The target is an Hpt domain-containing protein from Paraburkholderia fungorum: MRLDDPRGDVALTTSELRALGNAIHELACGDVDMAHHFMRLLIDTNRTTLTALCDAVHRSSWDQMCSAAHKLAGSMRMLDCTNSLAVLAQFETMARRHQRDHVLAVLPAIIDLVGNLESALYSLLAGTEHTDYPVRSS

The starting design is a 90-residue minibinder: MSDYIDFLIEMAAKAILLYMEKAEKKGKKKVSKDEIKEKVKKWAFHIAKKMGMSKEEYQLLEDLIDRLGEAEDPEDIREIVKDAKKELKQ

Folding the sequences together gives this model.
Amino acid sequence: MRLDDPRGDVALTTSELRALGNAIHELACGDVDMAHHFMRLLIDTNRTTLTALCDAVHRSSWDQMCSAAHKLAGSMRMLDCTNSLAVLAQFETMARRHQRDHVLAVLPAIIDLVGNLESALYSLLAGTEHTDYPVRSS
Amino acid sequence: MSDYIDFLIEMAAKAILLYMEKAEKKGKKKVSKDEIKEKVKKWAFHIAKKMGMSKEEYQLLEDLIDRLGEAEDPEDIREIVKDAKKELKQ
């Protein structure tokens, strides 16, 4: 199913970016340094998990597909990304049922969701680079 | 349950390390492990409320924070995280 532009390349709007920033800030209980660390953790872990998901699909490793999709869903749930949760739940169900054609059909949407989230998190990190903490020495 | 629990484990470890680093930068050589644990437990209580965590999930997170706060170095923290994640795969 296509909800909007089939390219899946629509960047988050200013309103969506603000909502994501608020979710991160709430998750970190208002601690800016903690929010920074949490955003980097989400970026790094989701990137690794997406790679594992794609690898599992390529090799038809059903248990690894379910595990990776479940982990991605966890990050989306913490950020209250409801639409992403629905797609990941659908993927996990199809993988549990060994529905190869269905998981292949949905995989591009998951790649786009994770990529869009990563880009948004980087945008939020760029906006917070001027905290009271000193710039990392080289 | 617990699709987010792996992330919470990692976040608790990051929070412990962050508060340890802040204590060192302020030159507080007498900042106790209990003080750091209490700060991270306040964070954990907020998360438990936000996520609607079960009593079982919250107890796991609280026990994890107690173990993390007793760690002597970052390697110990990494091992504690690894063990906690293994328990969740059961």

The target's site is mostly helical. A hydrophobic patch of L27, M34, F38, L41, L42 and M78 lies among polar and charged residues, including D31, D33, H37, N46, K71 and R77. The binder meets it mainly with helices 1 and 2. All structures and outcomes here are computed, with binding predicted by scoring a modelled interface and never measured.

## Round 1

What does M11S/K22Y do to the starting design?

Result: The modelled interaction gets far weaker, and no reliable pose emerges. Binder M11 originally contacts target L27, F38 and M78, while K22 forms salt bridges with target D31 and D33. Small, polar serine and uncharged tyrosine probably replace neither role.

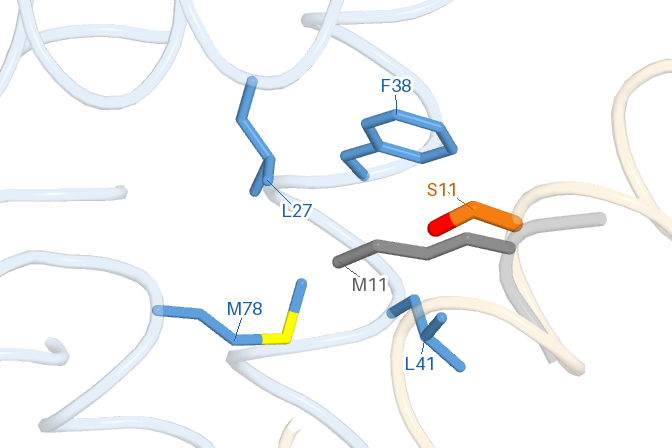
M11S overlaid on the earlier pose near target L27, F38, L41 and M78, with the old side chain gray, the new one orange and target residues blue. Throughout, dashed lines are the polar contacts of just the one model drawn; the text goes by what most predictions agree on, which may be fewer bonds.

## Round 2

How does Y4Q/E10Y/M11F fare?

Result: It is predicted to impair binding severely. Beforehand, binder Y4 rests against target G74, R77 and M78, and E10 against L41. Glutamine lacks tyrosine's flat ring, and phenylalanine may fit less readily than flexible methionine, but the pose is too uncertain to tell.

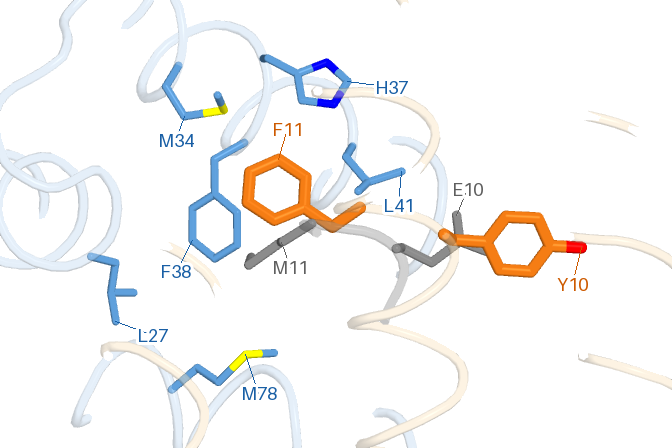
M11F and E10Y with target L27, M34, H37, F38, L41 and M78.

## Round 3

What follows from F7D/K22E?

Result: The variant is far inferior by the score. Binder F7 lies against target L42, T45, S75 and M78, whereas D7 touches only K71. E22 loses the salt bridges to target D31 and D33, which probably repel it. The binder shifts, and helix 1 gives up further packing.

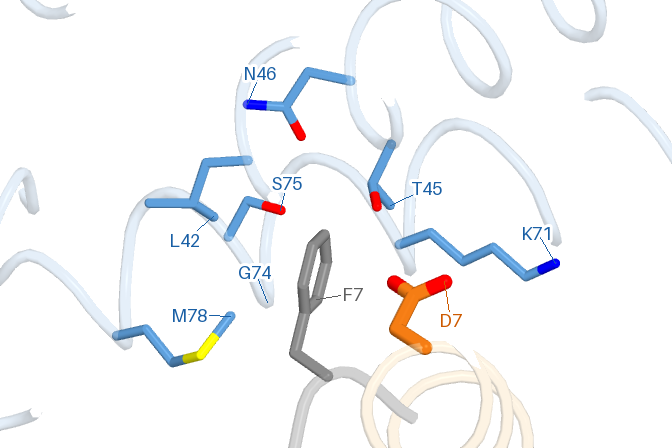
F7D among target L42, T45, K71, S75 and M78.

## Round 4

What is the effect of Y4M/I47L?

Result: The modelled interaction weakens sharply. Binder M4 keeps target G74 but loses R77 and M78, and residue 47, in helix 2, trades target L27 for M78. Both new side chains are hydrophobic, so shape seems to matter too.

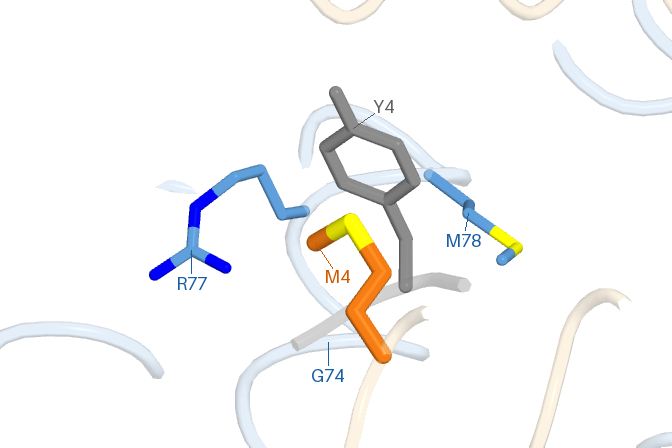
Y4M beside target G74, R77 and M78.

## Round 5

How does Y4E/M11W/K22N compare?

Result: Predicted binding is greatly impaired, with no dependable pose. The binder gives up the ring at 4 and the positive charge at 22, while tryptophan may crowd the space beside target F38. Any of these could be responsible.

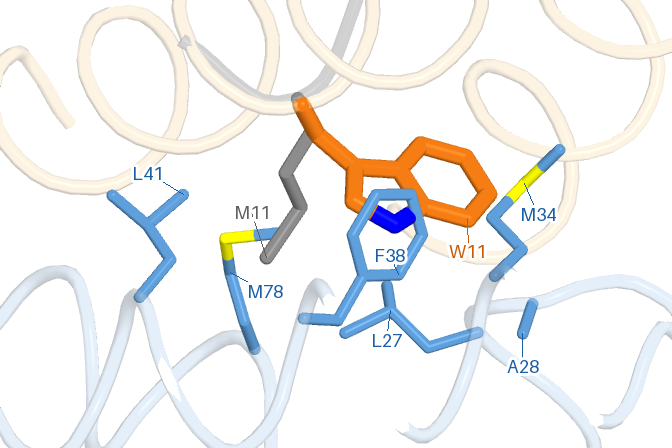
M11W overlaid on the earlier pose near target L27, F38, L41 and M78.

## Round 6

What happens with L8P/M51I?

Result: By the score, it is much inferior. Binder I51 preserves methionine's contacts with target R77 and M78. P8, however, loses leucine's hold on M78, and binder E10 leaves target L41. Proline disrupts helical hydrogen bonding, making it the likelier cause.

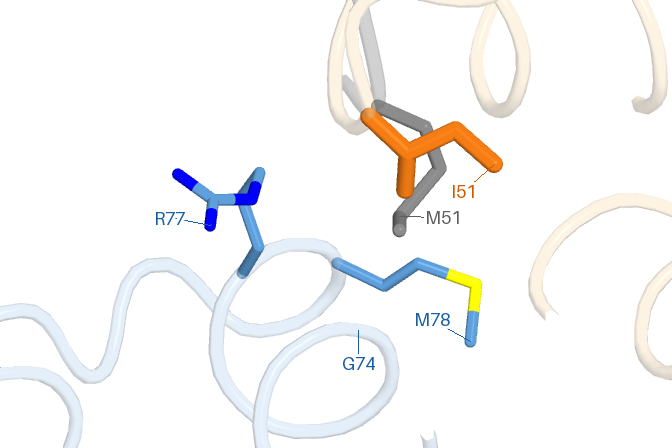
M51I near target G74, R77 and M78, with the old binder overlaid on the new pose.

## Round 7

What does F7T/M11V/I47F bring?

Result: The modelled interaction becomes much weaker. Of the target residues under the F7 ring, T7 retains only M78. Binder V11 touches target F38 and L41 but no longer L27 or M78. These shorter side chains probably underfill the patch, although binder F47 keeps L27 and adds M78.

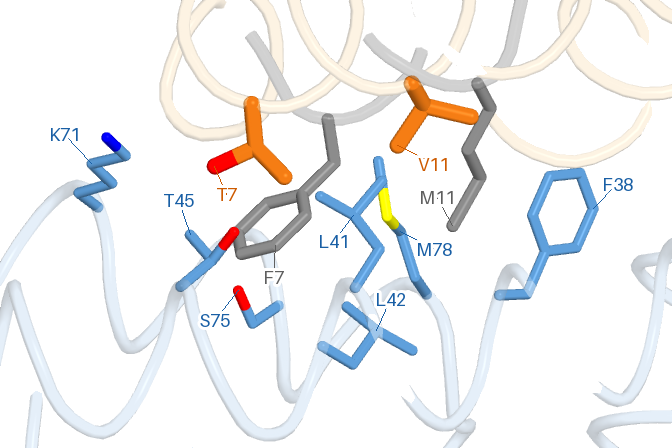
F7T and M11V facing target F38, L41, L42, T45, S75 and M78.

## Round 8

How does the design respond to F7Y/K22R?

Result: The pair is predicted to improve binding, and both mutations are carried forward. Binder Y7 keeps phenylalanine's packing, adds target K71 and G74, and hydrogen bonds to N46. R22 preserves the salt bridges with target D31 and D33. A hydroxyl reaching the patch's polar edge is a plausible explanation, though neither mutation is tested alone.

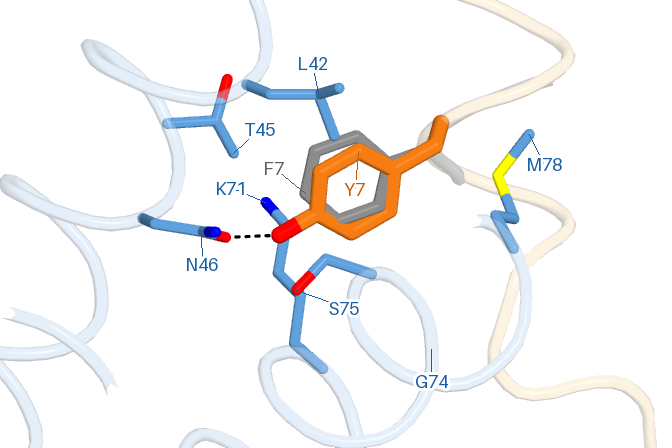
F7Y among target L42, T45, N46, K71, G74, S75 and M78.

## Round 9

What comes of adding K14E/K25A/L88F?

Result: The modelled interaction gets stronger, making this the best design so far, with all three mutations kept. Binder K14 only grazes target H37 and F38, whereas E14 packs against H37 and hydrogen bonds to it, as suits a carboxylate beside histidine. Binder residues 25 and 88 have no lasting target contact before or after, though indirect effects remain possible.

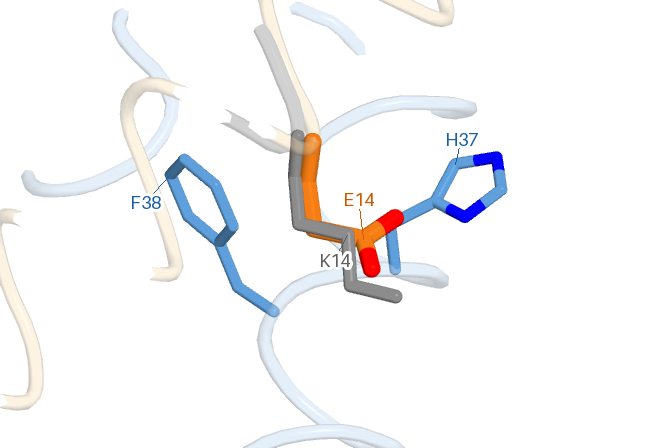
K14E beside target H37 and F38.

## Round 10

How does Y7D/L18R compare with the best design so far?

Result: It is inferior by the score. Binder D7 retains only target M78, losing the N46 hydrogen bond and the ring's broad packing. Replacing L18, which lies against target D33 and M34, with arginine adds a salt bridge to D33 and a hydrogen bond to H37. These gains apparently cannot offset the lost ring.

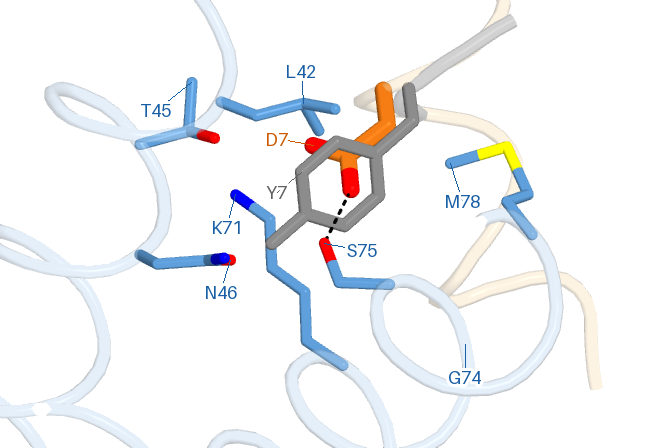
Y7D among target L42, T45, N46, S75 and M78.

## Round 11

What does M11W/K50Y/M51E do?

Result: It is predicted to impair binding greatly, and the pose becomes uncertain. In the best design so far, binder M11 contacts target F38, L41, L42 and M78, and K50 forms salt bridges with target E26 and D80. Added bulk at 11, lost charge at 50 and an acid at 51 beside hydrophobic target M78 could each contribute.

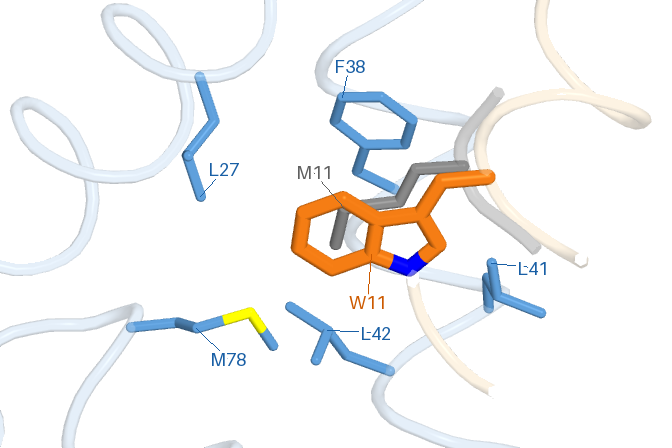
M11W with target L27, F38, L41, L42 and M78.

## Round 12

Where does K50R/K89D stand?

Result: The modelled interaction is essentially unchanged, and neither mutation is kept. Like lysine, binder R50 pairs with target E26 and D80, and it adds a hydrogen bond to the M78 backbone. Binder residue 89 has no steady target contact in either form.

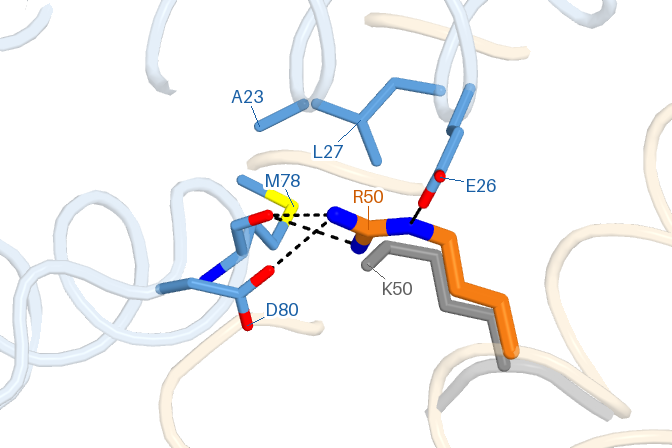
K50R near target E26, L27, M78 and D80.

## Round 13

What follows from E10K/A15L/M51Y?

Result: The modelled interaction gets weaker. Binder K10 adds a hydrogen bond to target T45, L15 adds F38, and Y51 trades R77 for L27 and a bond to the M78 backbone. Meanwhile, binder W43 loses target C29 and M34, and L18 loses D33. The larger side chains may displace their neighbours.

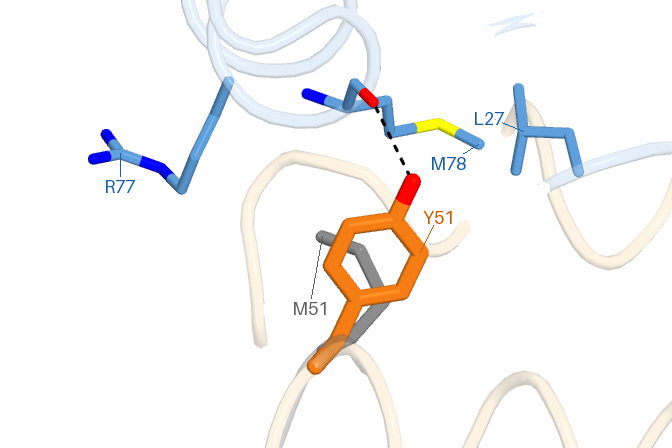
M51Y beside target L27, R77 and M78.

## Round 14

How does K50R/P74E fare?

Result: It is about level by the score and is not adopted. Binder R50 repeats its round 12 contacts, while residue 74, in helix 4, makes no lasting target contact. Lysine and arginine therefore look interchangeable at 50.

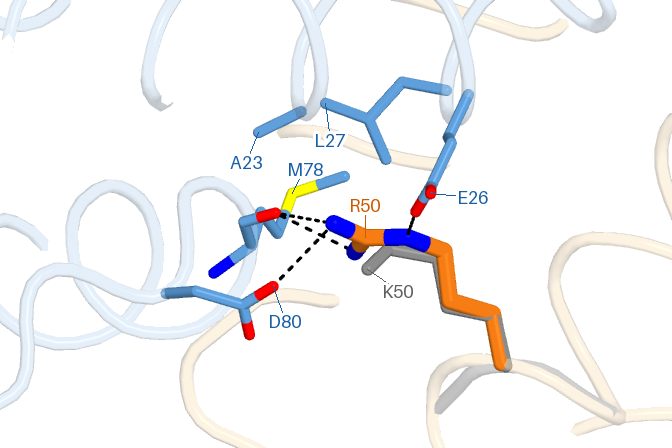
K50R with target E26, L27, M78 and D80.

## Round 15

What is the effect of Y19F/I47V?

Result: Predicted binding hardly changes, so the best design so far stands. Binder F19 packs against target M34, which tyrosine only brushes. V47 keeps isoleucine's contact with target L27, perhaps because both side chains branch near the backbone.

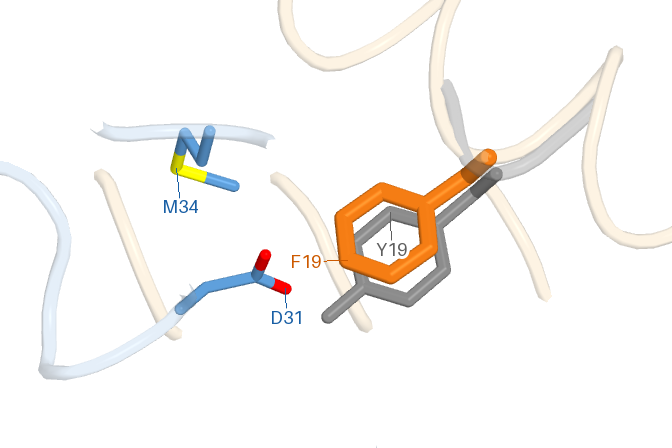
Y19F near target D31 and M34.

## Round 16

What happens with E14Y/Y19H?

Result: The modelled interaction stays much the same, and the pair is not kept. Binder Y14 loses the hydrogen bond to target H37 but lies against D33, M34 and H37, so packing may compensate. Binder H19 has no steady target contact, and M11 moves from target L42 and M78 toward M34 and H37.

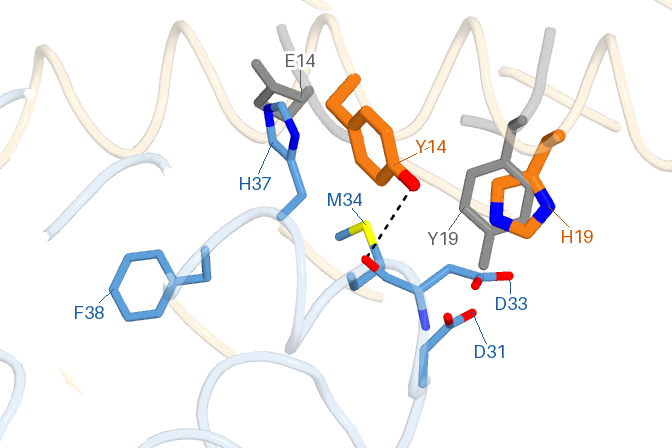
E14Y and Y19H near target D31, D33, M34, H37 and F38.

## What the target favors

The best design overall comes from round 9 and carries F7Y/K14E/K22R/K25A/L88F. It is far superior to the start by the score, with a confidently predicted interface.

Its sequence is: MSDYIDYLIEMAAEAILLYMERAEAKGKKKVSKDEIKEKVKKWAFHIAKKMGMSKEEYQLLEDLIDRLGEAEDPEDIREIVKDAKKEFKQ

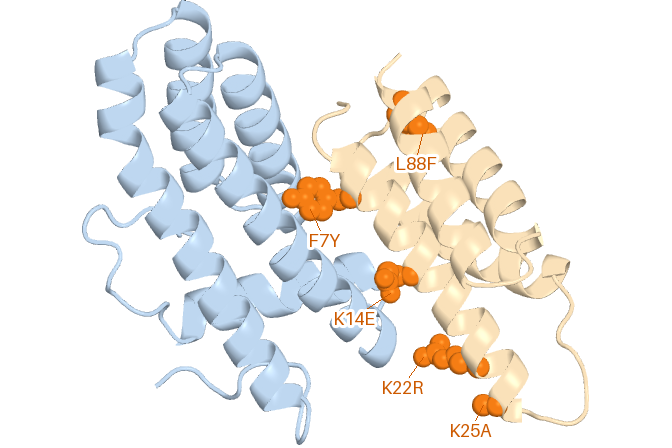
The whole final complex, with the target pale blue, the binder pale orange and side chains that differ from the start as orange spheres.

The predictions favor a helix 1 that covers the hydrophobic patch, with Y4 against target G74, R77 and M78, L8 against M78, and M11 against F38, L41 and L42. Position 7 favors an aromatic ring, with tyrosine also reaching target N46. From helix 2, W43, isoleucine or valine at 47, and M51 extend the packing over target L27, M34 and M78.

Around the rim, the predictions favor positive side chains at binder 22, facing target D31 and D33, and at 50, facing E26 and D80. Binder D3 and D6 pair with target R77 and K71. Glutamate or tyrosine suits position 14 beside target H37, and position 19 is tolerant.

Designs predicted to bind less well include those that lose the ring at 4 or 7, replace M11, put proline at 8 or remove the positive charge at 22. These changes always come with others, so their individual costs are uncertain, and new hydrogen bonds elsewhere do not reliably make up for lost packing.